# Side-chain variation in a minibinder against endoribonuclease YoeB

The target was endoribonuclease YoeB from Bacilli.

Target sequence: MSVWKVRAHRVIRKEHIPLLEKAGLKKDFDEIVEALKENPFANIRRQEKLSPKSRGLYSMRINNKHRVVYSINKKDKEVTIFAAWSHYEKNMPKS

Starting binder sequence: QEEDLSEEERLLRRIERRIDVYLYENGLDYMSPEFLRKVQRRIAEKVREEVSEELARRLLRDPELAKRFYGDLTHEALMEADAEDGGFEELQ

Folding the sequences together gives this model.
Amino acid sequence: MSVWKVRAHRVIRKEHIPLLEKAGLKKDFDEIVEALKENPFANIRRQEKLSPKSRGLYSMRINNKHRVVYSINKKDKEVTIFAAWSHYEKNMPKS
Amino acid sequence: QEEDLSEEERLLRRIERRIDVYLYENGLDYMSPEFLRKVQRRIAEKVREEVSEELARRLLRDPELAKRFYGDLTHEALMEADAEDGGFEELQ
């Protein structure tokens, strides 16, 4: 049985998770984390490859607004979560 | 300011802006603002190291090549920023 380590930035733990709890979305987030621990390639919650190459980034939807964005390190059997919450105005790219 | 830039510099800045759009279109605007700034700084460095004027022109006209290049470059930048940051911890 393959078990993957899942890591997240302290900001996710300190800021995003409490926001998810207040929004009633912590259960959805926890389901994603458990799925990533079992098989980060599971095709659930509209999993999307954000890069067309095999080493790219992925996302899974928490709901229609929020996503978990992560990468997969196959060699070390490790998943790294980069985001689970955002404020639209603060995240708009420069163009 | 931008009018005084070389053609190469203008192309590289245009590629940087295209990668910013790529981050947004692929949901990476959900990253923490502080970490995102580190990633964007590294992307700018990588663009200047790896993108010639000729490659920039190809990226601007070939969407499939651009997706592959931007995705790979973004992934590299994320992994390097992770290694530098020291702020990632295992979720129990």

All structures and binding effects described here were computed, and none was measured.

## The C-terminal strand and its flanks

The first candidate carried Y22R and L91V, and its predicted grip on the target loosened. In the starting binder, Y22 hydrogen-bonded to the backbone of target L50, while L91 lay against target A8, R13, F29 and V33. The shorter valine may have filled that site poorly, but no reliable complex was obtained to show this.

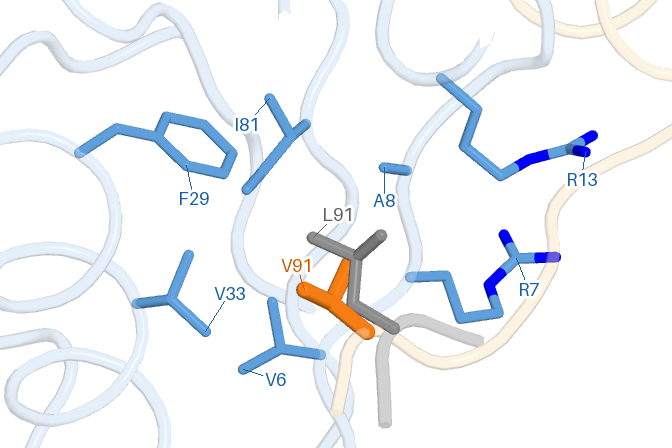
L91V beside target V6, A8, R13, F29 and V33, with the old side chain gray, the new one orange and target residues blue. The close-ups each come from a single predicted structure, whose polar contacts are dashed; some don't hold up in repeat predictions, and the text doesn't count them.

With L78V and G87Q, interaction was predicted to be disfavoured. Binder L78 had rested on target L57 and F82, and binder G87 had shared a backbone hydrogen bond with target R10. The candidate could not be placed with confidence, so reduced hydrophobic contact and loss of glycine's conformational freedom remained only possible causes.

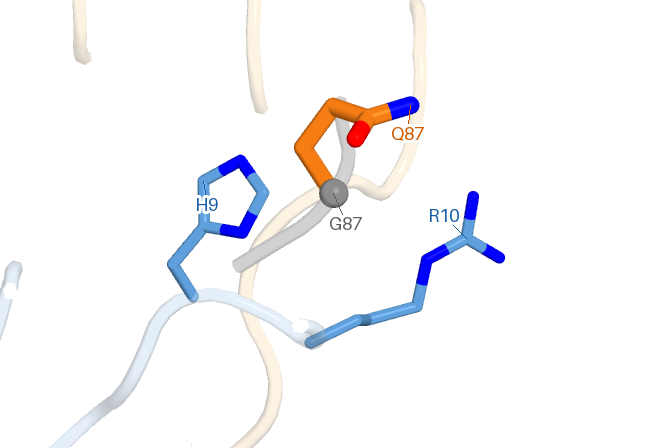
G87Q beside target H9 and R10.

## The loop after helix 1, helix 4 and the strand

Y30F and G71A rendered the modelled binder no more or less sticky, and the starting design was kept. Without its hydroxyl, the ring at position 30 exchanged target W85 for H16 while staying against S86. The new alanine met target S51, and binder K67 left target P52. These small gains and losses may have cancelled.

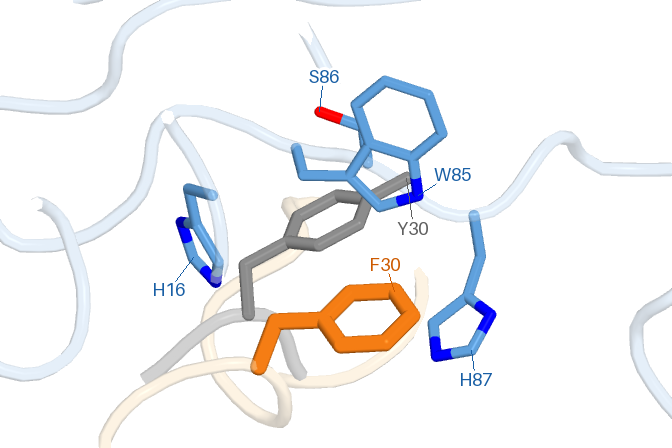
Y30F near target H16, W85, S86 and H87, with the old binder laid onto the new pose.

When D20N, F88Y and L91S were introduced into the best design so far, predicted binding was weakened, and the pose became uncertain. Binder D20 had only grazed target P93, whereas binder F88 had covered target R7, A8, H9, T80 and F82. Adding polarity at both 88 and 91, two well-packed positions, was a plausible cause.

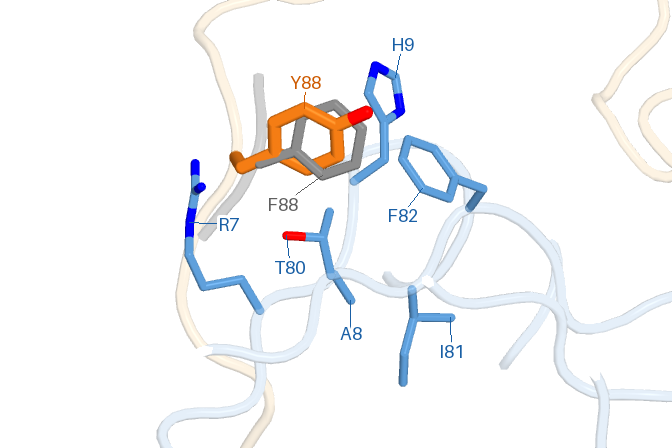
F88Y among target R7, A8, H9, T80 and F82.

The binder was next changed by L28I and H75Q, and a predicted impairment followed. Binder L28 had contacted target V69, and binder H75 had lain on target G56 and L57. Branching nearer the backbone or losing the flat imidazole could have disturbed this packing, although no dependable structure emerged.

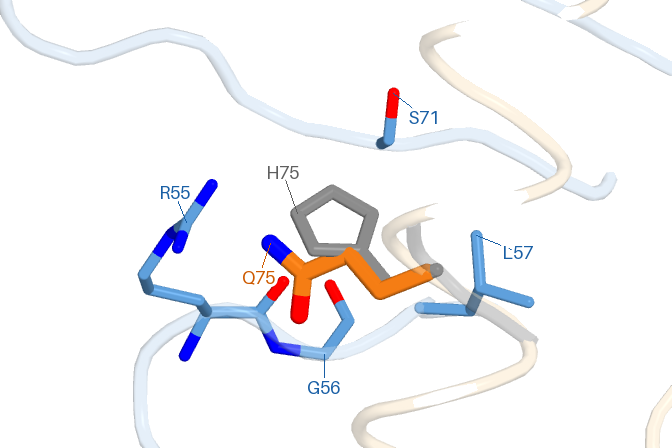
H75Q near target R55, G56, L57 and S71, with the variant laid onto the earlier design's pose.

The computed grip of the L28V and E90Y candidate also loosened, again without a credible pose. Valine shortened the side chain facing target V69, while tyrosine removed a negative charge beside target K5. Either could have been responsible, and the starting sequence remained the best design so far.

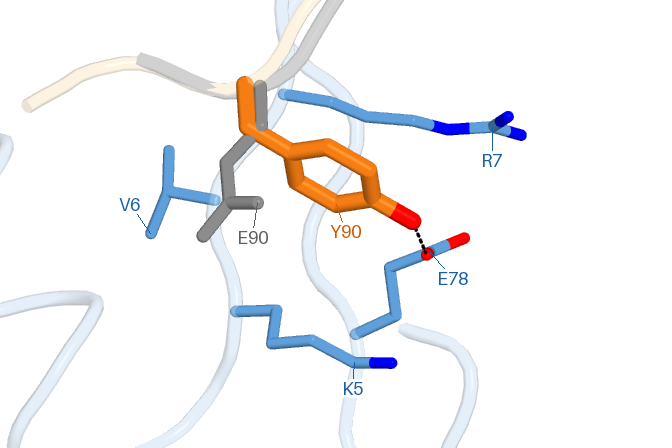
E90Y beside target K5, V6, R7 and E78.

## Contacts around target R7 and H9

With N26K, S32F and D82E, interaction was predicted to be favoured, and all three edits were carried forward. Binder F32 reached target H9 as well as V11. Binder E82, a methylene longer than aspartate, kept the salt bridge to target R7 and added packing and a hydrogen bond with target T80, though it approached the like charge of target E78.

The pose shifted: binder positions 22 and 26 left target L50, L28 and Y30 lost target V69 and W85 respectively, and the backbones of binder R68 and D72 bonded to target S54. The gains presumably outweighed the losses, but no edit was tested alone.

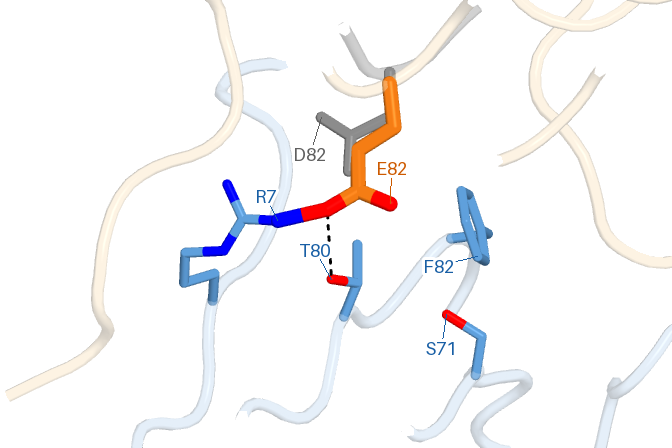
D82E among target R7, S71, T80 and F82.

E82K, D85N and E89Y rendered the binder far less sticky in the prediction, which gave no trustworthy arrangement. Lysine put a positive charge where glutamate had paired with target R7, and asparagine altered the hydrogen-bond partner of target H9. Binder E89 had bonded to target A8 through the backbone. Removing three acids near a basic stretch of the target probably spoiled charge complementarity.

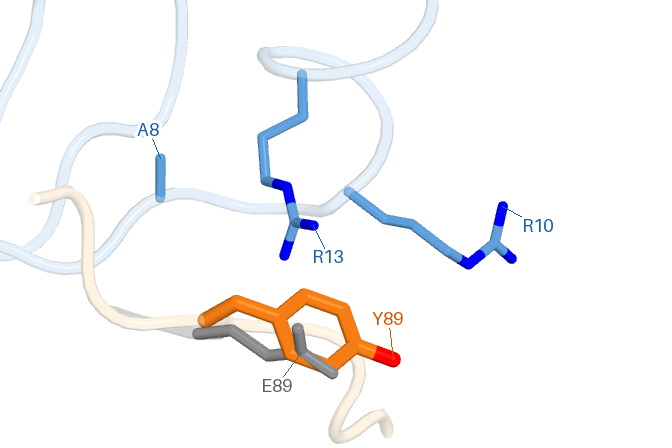
E89Y beside target A8, R10 and R13.

When H75S and F88S were introduced into the best design so far, predicted binding was greatly weakened. Binder H75 had leaned on target R55 and bonded to its backbone, and binder F88 had covered target A8, H9, T80 and F82. Serine was probably too small to replace these rings, although the complex could not be modelled reliably.

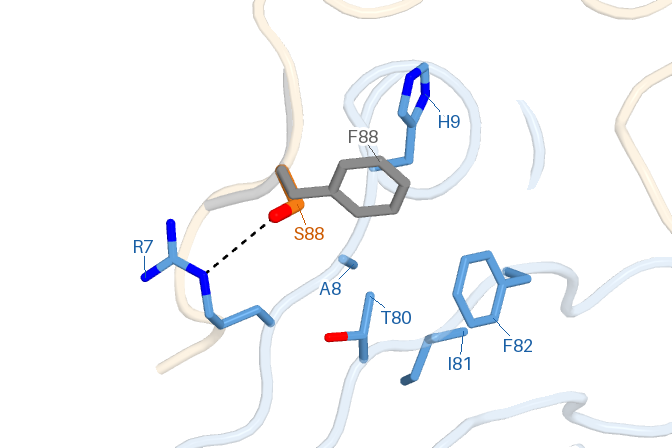
F88S among target A8, H9, T80 and F82.

## Helix 4 and the C-terminal segment

The binder was then changed by T74D and L91Y, with no net effect on predicted binding, and neither edit was retained. D74 formed a salt bridge with target R55. Y91 kept the backbone bond to target V6, gained packing with target V6 and I17, and lost target R13. The site evidently had room for a ring, but the added contacts, accompanied by rearranged hydrogen bonds along helix 4, brought no advantage.

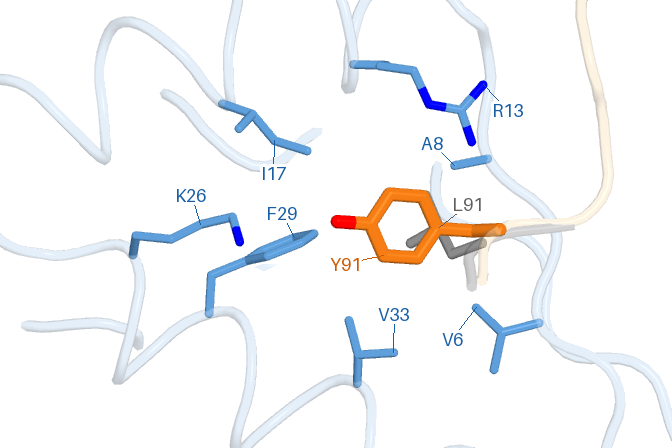
L91Y among target V6, A8, R13, I17, F29 and V33.

The predicted grip of the G71Q and E89Q candidate loosened sharply, and its placement was unresolved. Binder G71 had sat just within reach of target P52, S54 and R55, where glutamine may have been too bulky. The backbone bond from binder E89 to target A8 did not require glutamate, although the lost charge could have mattered.

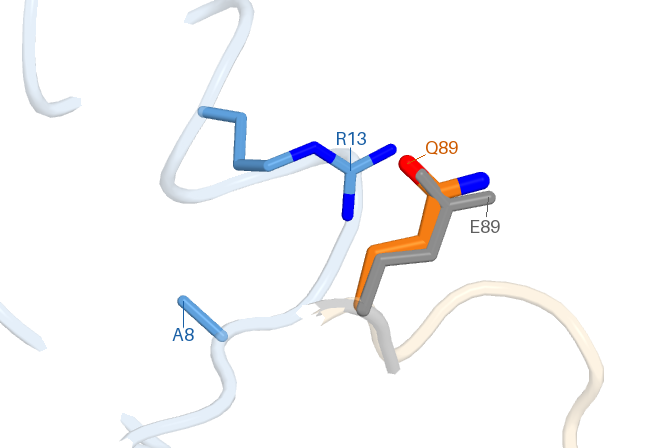
E89Q beside target A8 and R13.

## Helix 1, its adjoining loop and the terminal contacts

With Y24E and F88Y, computed interaction was disfavoured. Glutamate gave up the contact between binder Y24 and target P93 and found no stable replacement, whereas Y88 kept the same partners as phenylalanine. Helix 4 also lost contacts with target S54 and R55. This suggested a need for the ring at position 24, without excluding a cost from the hydroxyl at 88.

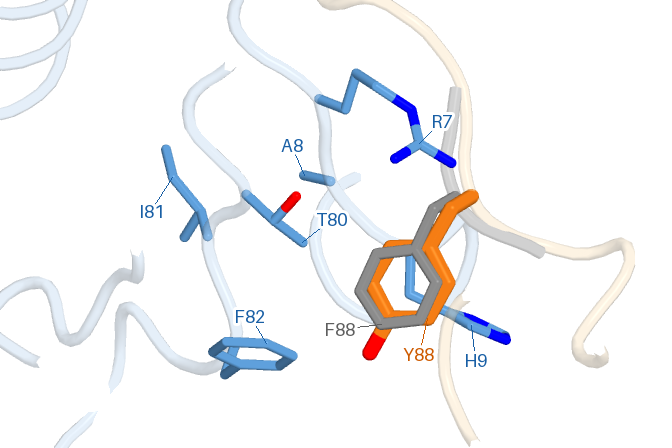
F88Y among target A8, H9, T80 and F82.

K26N and Y30G rendered the modelled binder stickier, and this candidate became the best design so far. The restored N26 lay against target L50, while G30 gave up tyrosine's packing on target R67 and only brushed the surface. In the shifted pose, binder Y22 and L28 recovered target L50 and V69 respectively, and the backbone of binder E25 bonded to target R67. A smaller, more flexible loop residue may have helped its neighbours settle, though its effect was not separated from the reversion.

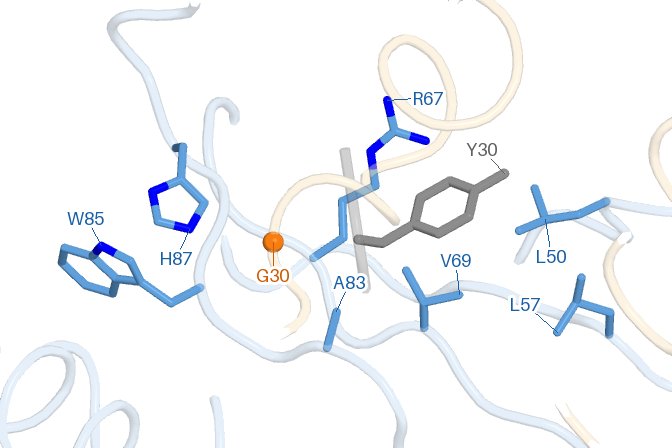
Y30G near target R67, V69, A83, W85 and H87.

When V21A, G71A and L91I were introduced into that design, predicted binding was greatly weakened. A21 lost a marginal contact with target M92, and A71 pressed on target S51, which lost its hydrogen bond to binder D72. I91 kept its backbone bond but exchanged packing on target A8 and F29 for V6, R13 and V33. Beta-branching may have suited this site poorly, as with valine, but the contacts did not fully explain so large a decline.

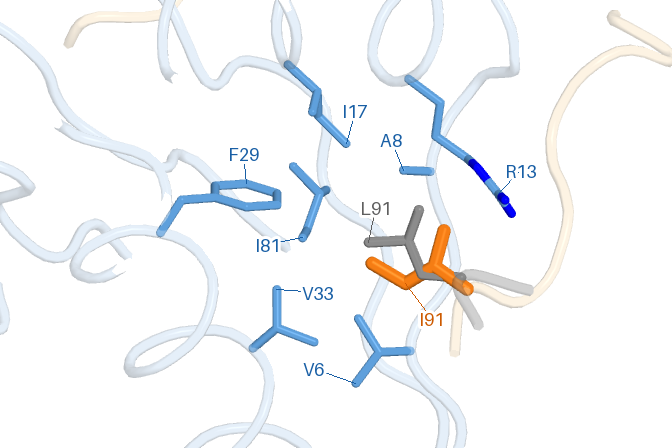
L91I among target V6, A8, R13, F29 and V33.

The binder was changed by L28M and D29G, and a predicted enhancement followed, so both edits were kept. Methionine preserved the contact with target V69, while G29 had no lasting partner. The backbone of binder G30 gained a hydrogen bond to target H16, binder D72 moved its bond from target S51 to the K53 backbone, and binder Y22 lost its bond to target L50. An unbranched side chain and a second glycine may together have let the loop fit more closely.

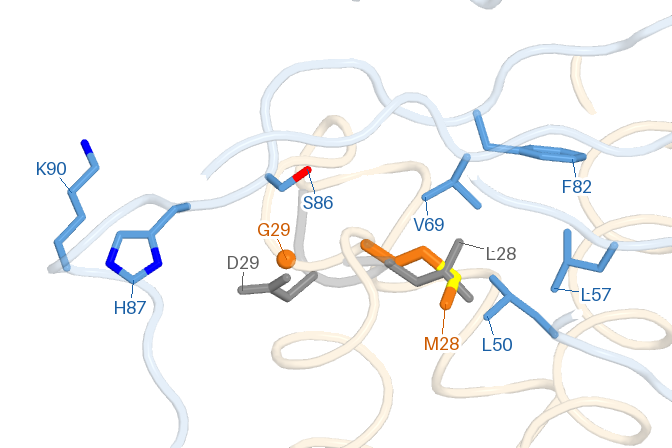
L28M and D29G near target L50, V69, F82, S86 and H87.

The computed grip of the Y22F and N26S candidate loosened markedly. Both positions had made only glancing contacts; now F22 lay on target P52, and S26 hydrogen-bonded to target R55, which helix 4 also engaged. However, binder E25, M28 and G30 lost target R67, V69 and H16 respectively. The new contacts apparently could not compensate for releasing the loop.

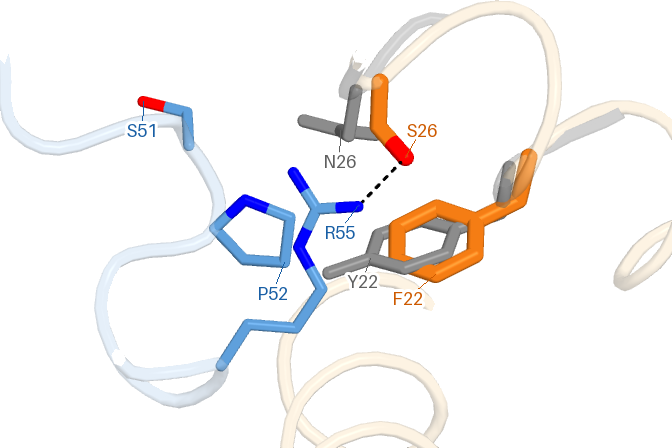
N26S and Y22F near target S51, P52 and R55, with the old binder laid onto the new pose.

With M31L, F88I and E90R, predicted interaction was essentially unaffected, and the edits were not adopted. L31 met target F82 as methionine had. I88 retained target A8, H9 and T80 and traded F82 for R7, suggesting that an aliphatic side chain could serve here. R90 no longer lay against the like-charged target K5, and binder D85 lost its bond to target H9, while binder L91 gained packing on target V6.

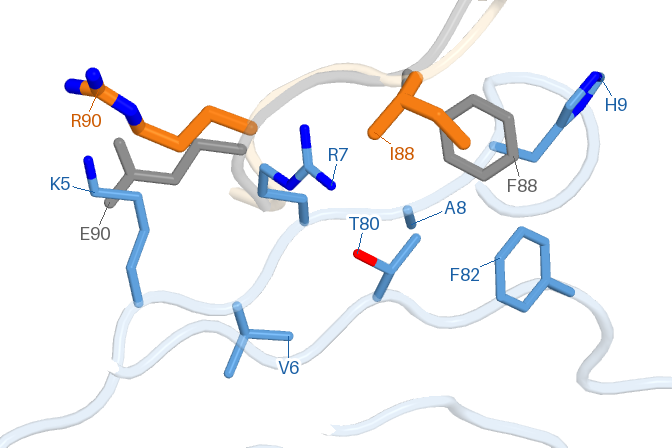
F88I and E90R beside target K5, R7, A8, H9, T80 and F82.

## The interface as a whole

The best design overall carried L28M, D29G, Y30G, S32F and D82E. Its interface was modelled with confidence, and its predicted binding ranked far above that of the start.

Final binder sequence: QEEDLSEEERLLRRIERRIDVYLYENGMGGMFPEFLRKVQRRIAEKVREEVSEELARRLLRDPELAKRFYGDLTHEALMEAEAEDGGFEELQ

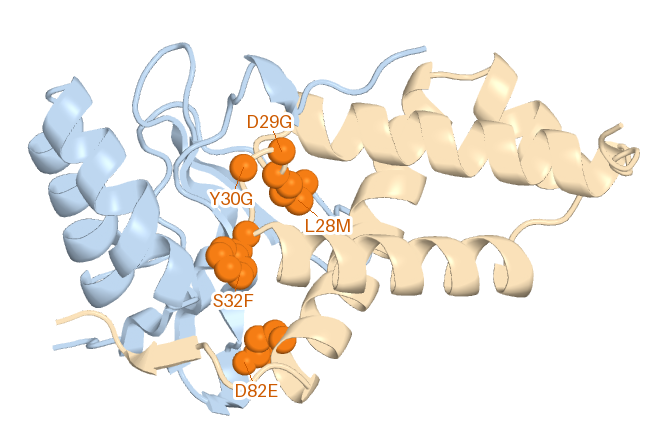
The final complex, with the target pale blue, the binder pale orange and side chains differing from the start as orange spheres.

Because edits always came in groups, preferences at individual positions remained inferences. The predictions favoured a binder whose G87, E89 and L91 paired through the backbone with target R10, A8 and V6. Phenylalanine or isoleucine suited position 88, and leucine or tyrosine suited 91. Acids at binder positions 82, 85 and 89 complemented target R7, H9 and R13, while binder H75 and L78 covered target L57.

Around the binder's loop, the predictions favoured Y24 against target P93, methionine at 28 against target V69, glycines at 29 and 30, a hydrophobic residue at 31 against target F82, and phenylalanine at 32 against target H9 and V11. They disfavoured combinations that put beta-branched residues at 28 or 91, reduced the packed side chains at 75, 88 or 91 to serine, removed the acids at 82, 85 or 89, or gained contacts with target R55 at the expense of the loop's hold on target H16, R67 and V69 together.